# Nanobody side chains against a bacterial YbjN domain-containing protein

The target is a bacterial YbjN domain-containing protein: MSTVQTFDRNMIKNYLDSKQSWKYLQDQNGNFVVEFARDEDTGCELSLWMTVEGENKSIYAVRVYSDKRISKKDWGRAMKLCNEWNAHKRWGKAFLHINNPDTDTTAQILVEEEIDLETGIHQELLNDFTNTVFVSANNFWTEAHQKGGF

The starting binder is a nanobody, numbered sequentially along its chain: EVQLVESGGGVVQPGRSLRLSCAASGFSISRYSMHWVRQAPGKGLEWIGNILFSGFTNYNPSLKSLVTISRDDSTNTLYLQMNSLRAEDTAIYYCARRELKPSGSEPEDLDSWGKGTLVTVSS

All structures and outcomes here are computed predictions, and none has been measured in a laboratory.

## CDR3 and the start of CDR2

The first design changes serine 103 to glycine in the binder's CDR3, where the serine only grazes the target's Gln108. The calculation favors this substitution, and the design becomes the baseline, the best so far, against which the next is compared. Glycine makes equally little contact with Gln108, so the contacts do not explain the gain. Its greater backbone freedom may help the loop settle.

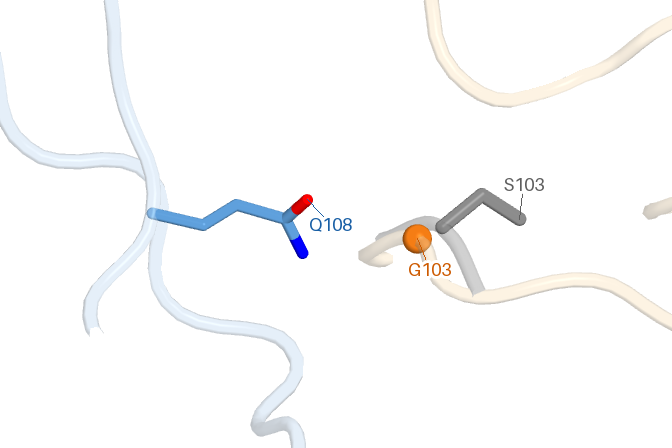
Serine 103 to glycine beside the target's Gln108, with the old side chain in gray, the new residue in orange and target residues in blue. Dashes in these pictures mark polar contacts in a single prediction; the description keeps to bonds found in a majority of the models.

Next come two substitutions together, asparagine 50 to aspartate in CDR2 and glutamate 106 to serine in CDR3. Asn50 hydrogen-bonds to the target's Glu45, and Glu106 lies against its Arg69. The predicted effect is positive, and both are carried forward. Ser106 still touches Arg69, while Asp50 trades a hydrogen bond for a negative charge near Glu45, ordinarily a cost. The gain may arise elsewhere: the binder's Leu52 and Asn58 now meet the target's Phe36 and Ala37, respectively, and the Gly103 backbone hydrogen-bonds to the target's Gln108. Neither substitution can be credited alone.

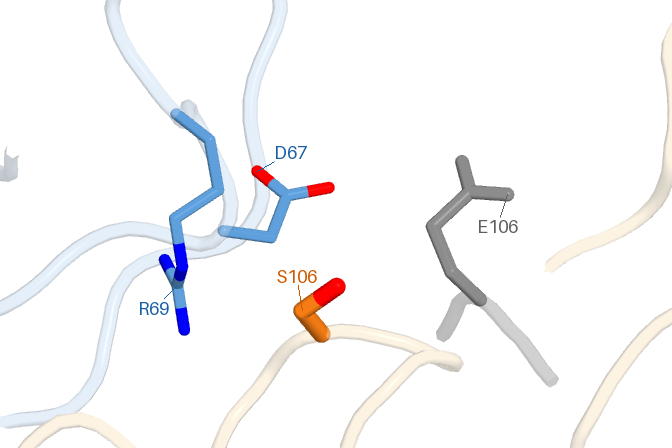
Glutamate 106 to serine near the target's Asp67 and Arg69, with the old binder superimposed on the new pose.

Serine 105 to leucine replaces a CDR3 residue that hydrogen-bonds to the backbone of the target's Ser66 and touches its Asp67. This design is predicted to boost binding and becomes the baseline. Leucine stays against Ser66 and Asp67 and also reaches Glu35, Leu46, Ser47 and Tyr65 on the target's strands. Covering this surface with a larger nonpolar side chain probably outweighs losing both the hydrogen bond and a contact between the binder's Leu100 and the target's Leu25.

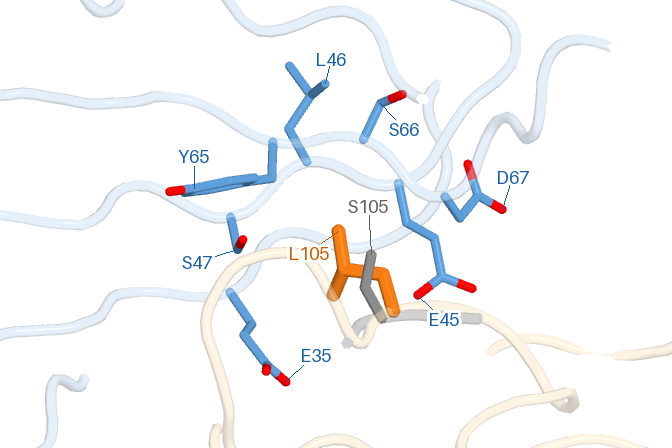
Serine 105 to leucine among the target's Glu35, Leu46, Ser47, Tyr65, Ser66 and Asp67.

## Around the target's Glu35 and Trp49

In CDR3, Arg98 forms a salt bridge with the target's Glu35. Changing arginine 98 to lysine is disfavored by the calculation, so arginine stays. Lysine keeps the positive charge but hardly contacts Glu35. Arginine's longer reach and broad guanidinium group likely provide a pairing geometry that charge alone cannot.

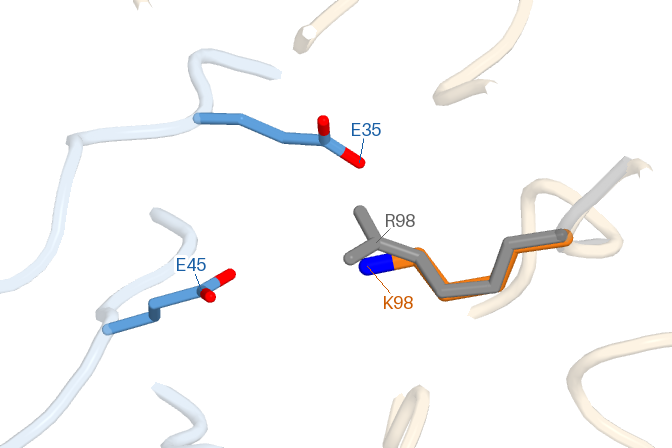
Arginine 98 to lysine, with the target's Glu35 and Glu45.

Proline 102 to lysine alters a CDR3 residue resting on the target's aromatic Trp49 and Tyr65. The predicted effect is negative, and the baseline stands. Lysine still touches both, but it brings a positive charge near the target's Arg63, and the binder's Leu105 loses contact with Tyr65. Charge repulsion and the loss of proline's backbone constraint may both contribute.

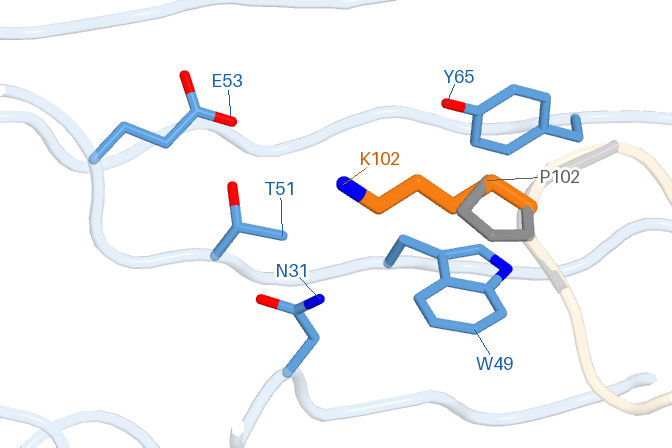
Proline 102 to lysine near the target's Trp49, Thr51 and Tyr65.

Ser54 in CDR2 lightly brushes the target's Lys23 and Glu35. A design changing serine 54 to phenylalanine is predicted to diminish binding sharply and is set aside. The ring packs against both residues, but the binder's Leu52 comes away from the target's Glu35 and Phe36. The added bulk seems to make its own contacts at a neighbor's expense.

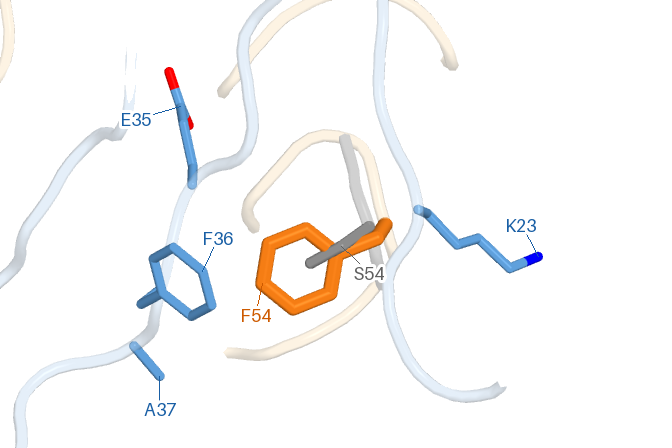
Serine 54 to phenylalanine beside the target's Lys23, Glu35, Phe36 and Ala37.

In CDR1, serine 33 to arginine replaces a small residue that hydrogen-bonds to the target's Glu35. The calculation strongly disfavors it, and serine is retained. Arg33 forms a salt bridge with the target's Glu45, but the one between the binder's Arg98 and Glu35 disappears. The binder's Asn58 and Leu105 also lose their packing against the target's Glu45 and Leu46, respectively. A long side chain here probably crowds an arrangement worth more than the new charge pair.

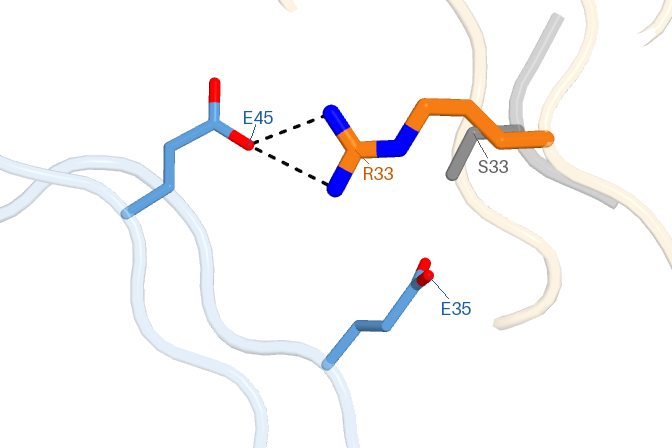
Serine 33 to arginine, with the target's Glu35 and Glu45.

## Around the target's Ala37 and Glu45

The next design combines phenylalanine 56 to glycine and asparagine 58 to aspartate in CDR2 with leucine 105 to methionine in CDR3. Phe56 rests on the target's Ala37. Asn58 touches the target's Ala37 and Glu45 and hydrogen-bonds to Glu45 and the Arg38 backbone, while Leu105 covers the target patch around Leu46 and Tyr65. The combination is favored by the calculation, and all three substitutions enter the baseline.

Gly56 now scarcely meets Ala37. Asp58 lies against the positively charged Arg38, though also near the target's acidic Glu45 and Asp67. Met105 covers much the same patch as leucine, touching Glu45 in place of Glu35. Elsewhere, the binder's Ser54 gains a hydrogen bond to the target's Glu35 backbone, and Ser106 settles against the target's Arg69. A reseated CDR2 or methionine's flexibility could explain the gain, but their contributions cannot be separated.

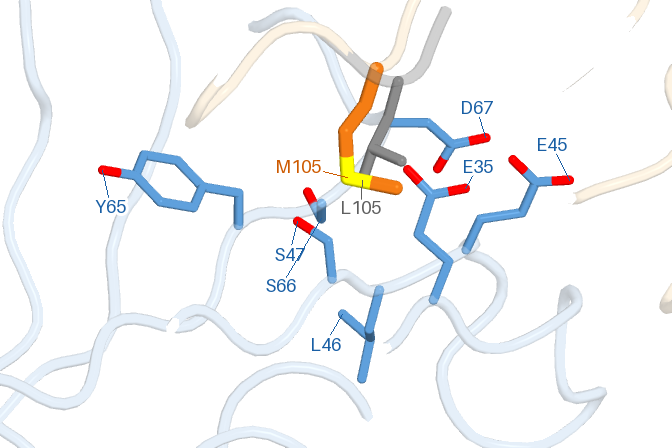
Leucine 105 to methionine among the target's Glu45, Leu46, Ser47, Tyr65, Ser66 and Asp67.

Leu52 of CDR2 now sits against the target's Glu35, Phe36, Ala37 and Glu45. Changing leucine 52 to tyrosine has a large negative predicted effect, so leucine remains. Tyrosine adds a hydrogen bond to Glu45 but gives up Phe36. The binder also loses Ser54's bond to the Glu35 backbone and Asp58's contact with the target's Arg38, which suggests that the larger ring displaces the surrounding loop.

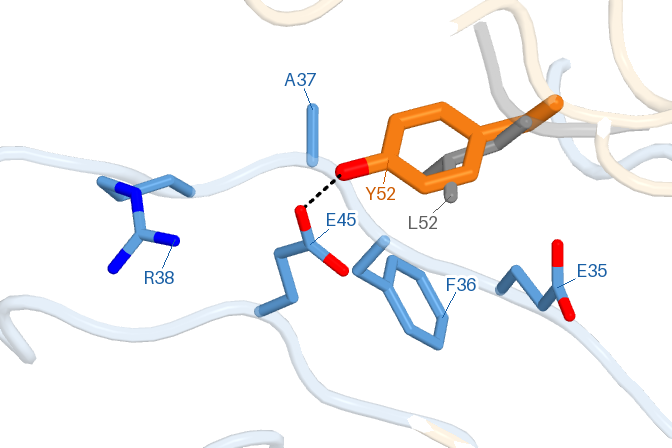
Leucine 52 to tyrosine near the target's Glu35, Phe36, Ala37, Arg38 and Glu45.

Threonine 57 to serine removes a methyl group from a CDR2 residue in marginal contact with the target's Ala37. The predicted effect is neutral, and the baseline keeps threonine. Serine is just as peripheral, so the methyl group probably contributes little to the interface.

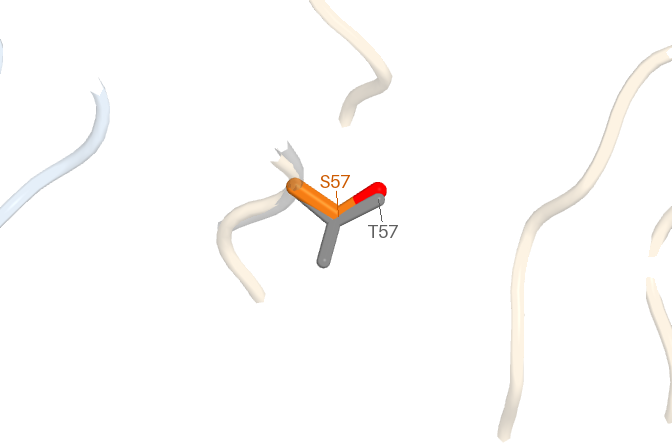
Threonine 57 to serine, with no target residue close enough to be drawn.

## The target's Leu25 and Val33 strands and their surroundings

Another design changes arginine 31 to methionine in CDR1, along with leucine 100 to tyrosine and glycine 103 to valine in CDR3. Arg31 lies on the target's Leu25 and hydrogen-bonds to its Gln26 backbone. Leu100 touches the target's Val33 and Trp49, and the Gly103 backbone bonds to the target's Gln108. The calculation strongly disfavors the combination, and none of it is kept. The binder cannot be placed reliably on the target, so there are no new contacts to interpret. Added bulk in CDR3 may be responsible, but no single substitution can be blamed.

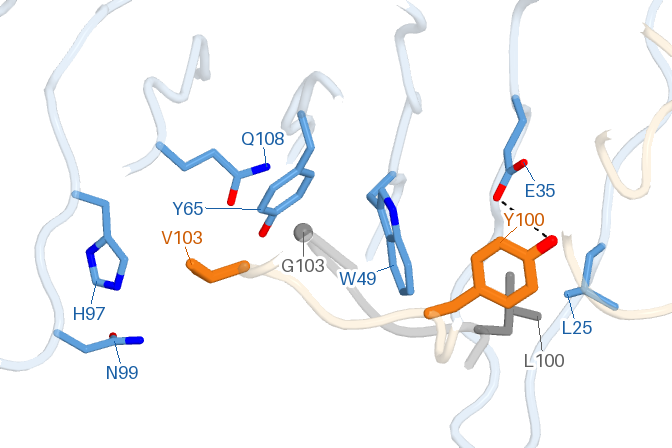
Leucine 100 to tyrosine and glycine 103 to valine, with target residues including Leu25, Trp49, Tyr65 and Gln108.

Leucine 52 to phenylalanine and phenylalanine 53 to tyrosine in CDR2 come together with proline 102 to valine in CDR3. Phe53 spreads across the target's Tyr24, Leu25, Val33, Val34 and Glu35. Leu52 meets the target from Glu35 to Ala37 and at Glu45, and Pro102 rests on the target's Trp49 and Tyr65. This design is predicted to diminish binding greatly and is not adopted.

Phe52 and Val102 keep their predecessors' partners. Tyr53 leaves Val33 and Val34 and hydrogen-bonds to the target backbone at Lys23 and Glu35, while the binder's Arg31 and Ser54 lose their own bonds to that backbone. The hydroxyl may draw the ring off its nonpolar seat, although the other substitutions could also matter.

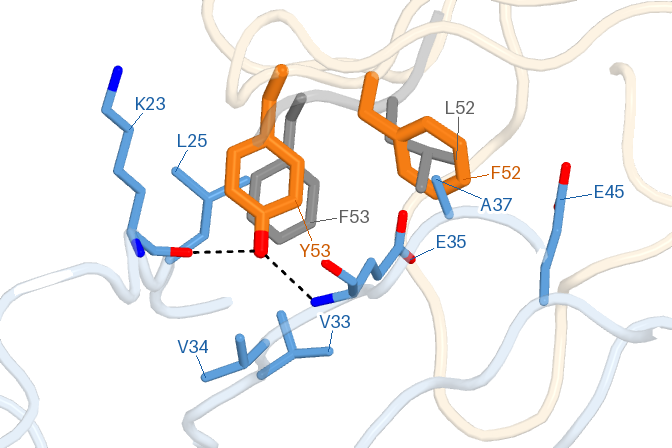
Phenylalanine 53 to tyrosine and leucine 52 to phenylalanine near the target's Lys23, Leu25, Val33, Glu35 and Glu45.

Phenylalanine 53 to arginine, on its own, replaces the ring lying across the target's Leu25, Val33 and their neighbors. The predicted effect is strongly negative, leaving the baseline unchanged. Arginine touches the target's Tyr24 and Leu25 and bonds to its backbone at Lys23 and Tyr24, but abandons Val33 through Glu35. The binder's Arg31 and Ser54 again lose their hydrogen bonds. New polar contacts apparently do not repay the lost packing.

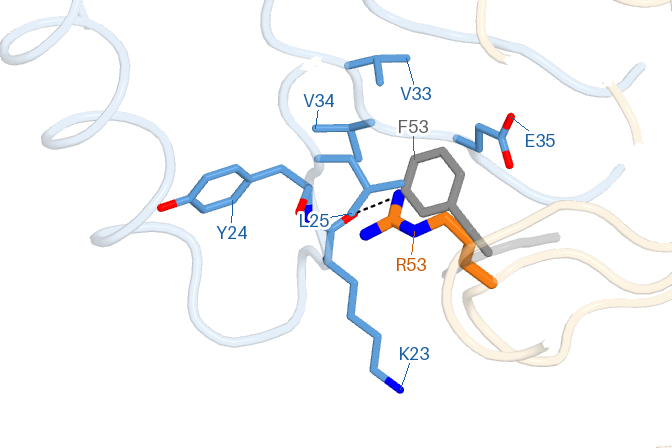
Phenylalanine 53 to arginine beside the target's Lys23 to Leu25 and Val33 to Glu35.

The following design pairs phenylalanine 53 to leucine with methionine 105 to serine, changing the residues that cover the target's Val33 and Leu46 patches. It is heavily disfavored by the calculation, and neither substitution is retained. Leu53 reaches only the target's Leu25 and Glu35, and Ser105 merely bonds to its Ser66 backbone and touches Asp67. The binder also loses the Arg31 and Ser54 hydrogen bonds and a salt bridge from Glu108 to the target's Arg69. Reduced packing is the likely cause, though this design cannot apportion it between the sites.

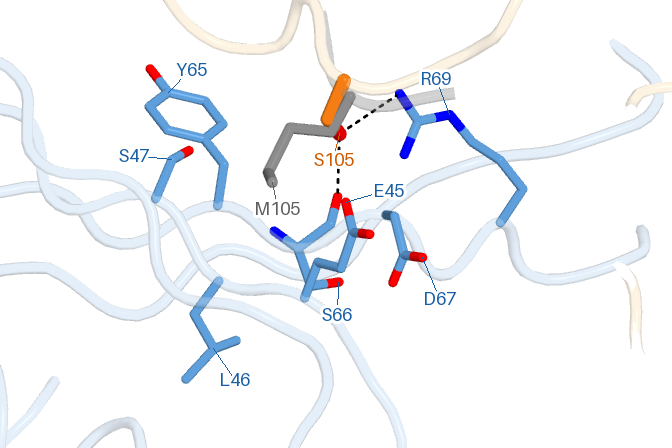
Methionine 105 to serine near the target's Leu46, Tyr65, Ser66, Asp67 and Arg69.

Phenylalanine 53 to proline and serine 54 to glycine alter adjacent CDR2 residues, the ring on the target's strands and the serine bonded to its Glu35 backbone. Together they are predicted to diminish binding substantially, so the baseline holds. Pro53 touches only the target's Leu25, and Gly54 just skims its Lys23. The pair removes packing and a hydrogen bond, and may also reshape the loop.

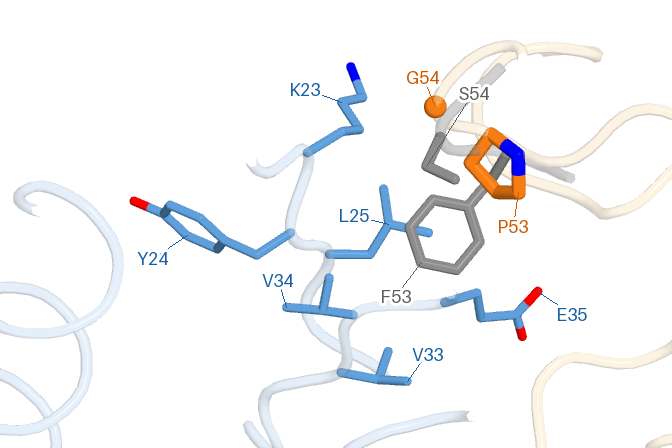
Phenylalanine 53 to proline and serine 54 to glycine, with the target's Lys23, Leu25, Val33 and Glu35.

Phenylalanine 53 to tryptophan exchanges the ring on the target's Tyr24, Leu25 and Val33 through Glu35 for a larger one. The calculation disfavors it, though less severely than arginine, and phenylalanine stays. Tryptophan preserves that packing except at Tyr24, but the binder's Ser54 loses its hydrogen bond. An aromatic face seems to suit this surface, while the extra size may nudge the neighboring serine away.

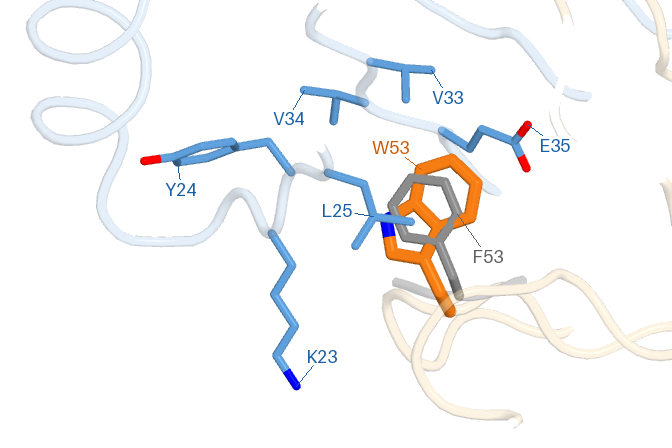
Phenylalanine 53 to tryptophan near the target's Tyr24, Leu25, Val33, Val34 and Glu35.

## CDR2 and CDR3 across the target's sheet

Asp58 of CDR2 rests on the target's Arg38, while in CDR3 Lys101 grazes the target's Trp49 and Met105 covers the Leu46 patch. One design changes aspartate 58 to asparagine, lysine 101 to glutamate and methionine 105 to proline. Its predicted effect is large and negative, and it is discarded.

Asn58 recovers its earlier hydrogen bonds, and Glu101 remains peripheral. Pro105 touches the target's Glu45 and Asp67 and makes a backbone hydrogen bond to its Arg69, but leaves the strands. The binder's Pro102 loses the target's Tyr65, and Ser106 and Glu108 both lose their hold on Arg69. Proline may distort CDR3, although its effect is not isolated.

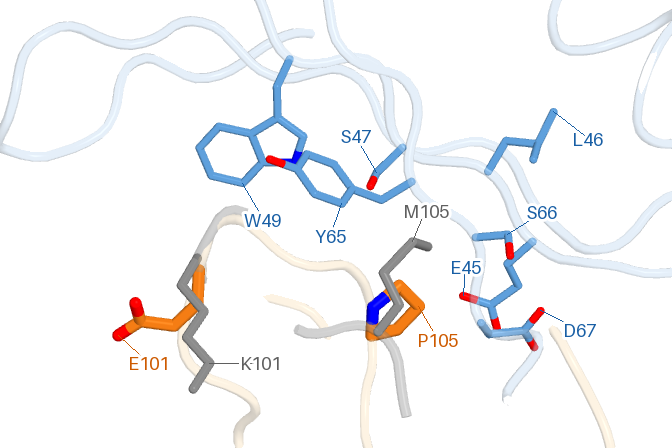
Methionine 105 to proline and lysine 101 to glutamate near the target's Glu45, Leu46, Trp49, Tyr65 and Asp67.

Phenylalanine 53 to leucine now appears alone, replacing the ring that spans the target's Tyr24, Leu25 and Val33 through Glu35. It is strongly disfavored by the calculation and is not kept. Leucine retains Leu25 and Glu35 and adds a backbone hydrogen bond to the latter, but misses Tyr24, Val33 and Val34, and the binder's Ser54 loses its bond. Hydrophobicity alone seems insufficient here. Since this substitution is so costly by itself, its earlier pairing with Ser105 says little about position 105.

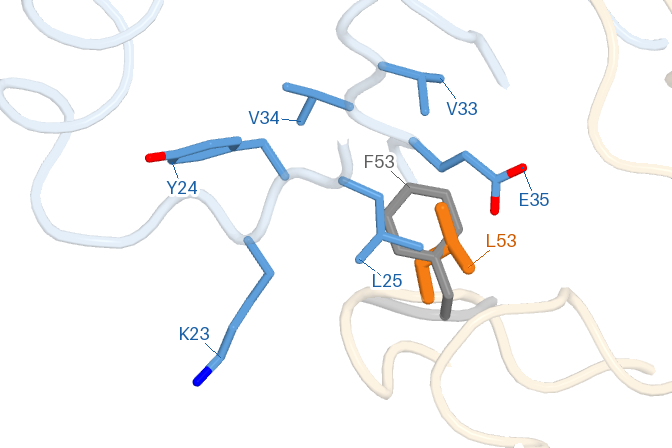
Phenylalanine 53 to leucine beside the target's Tyr24, Leu25, Val33, Val34 and Glu35.

## The whole interface

The best design in the series differs from the start at Asp50, Gly56, Asp58, Gly103, Met105 and Ser106. The calculation strongly favors it over the starting binder and models its interface with confidence.

Its sequence is: EVQLVESGGGVVQPGRSLRLSCAASGFSISRYSMHWVRQAPGKGLEWIGDILFSGGTDYNPSLKSLVTISRDDSTNTLYLQMNSLRAEDTAIYYCARRELKPGGMSPEDLDSWGKGTLVTVSS

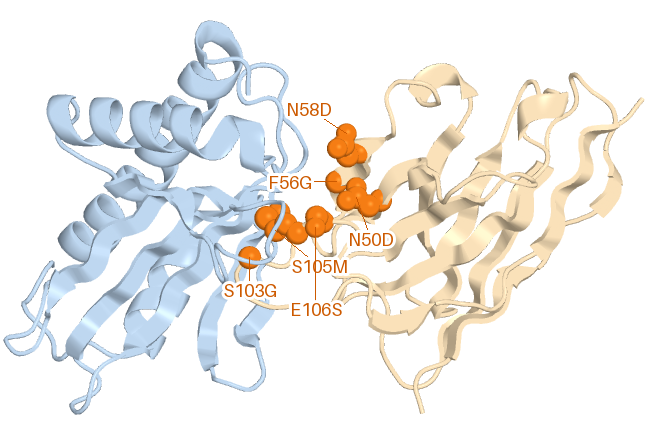
The whole final complex, with the target in pale blue, the binder in pale orange and side chains that differ from the start as orange spheres.

The predictions favor a binder that covers the target's strands with well-fitted nonpolar side chains. Binder position 53 prefers phenylalanine over every alternative tried. Position 105 suits leucine or methionine, which reach the target's Leu46, Ser47 and Tyr65. Leu52 is preferred to the bulkier tyrosine, and Pro102 to lysine, with Leu100 adding nonpolar contact nearby.

The polar interactions center on the target's Glu35, where the predictions favor arginine at binder position 98 and small, hydrogen-bonding serines at 33 and 54. The binder's Arg31, Gly103 and Glu108 add links to the target's Gln26, Gln108 and Arg69, respectively. Asp50, Gly56, Asp58 and Ser106 are supported only as parts of combinations, so they do not establish a preference for acidic residues near the target's Glu45.

The substitutions to avoid, on these predictions, add bulk at binder positions 33, 52 or 54, replace Phe53, shorten Arg98 or put a positive charge at 102. Several of them make a new contact while breaking a neighbor's, and the calculation tends to favor designs that keep the Phe53 packing and the network around the target's Glu35 intact.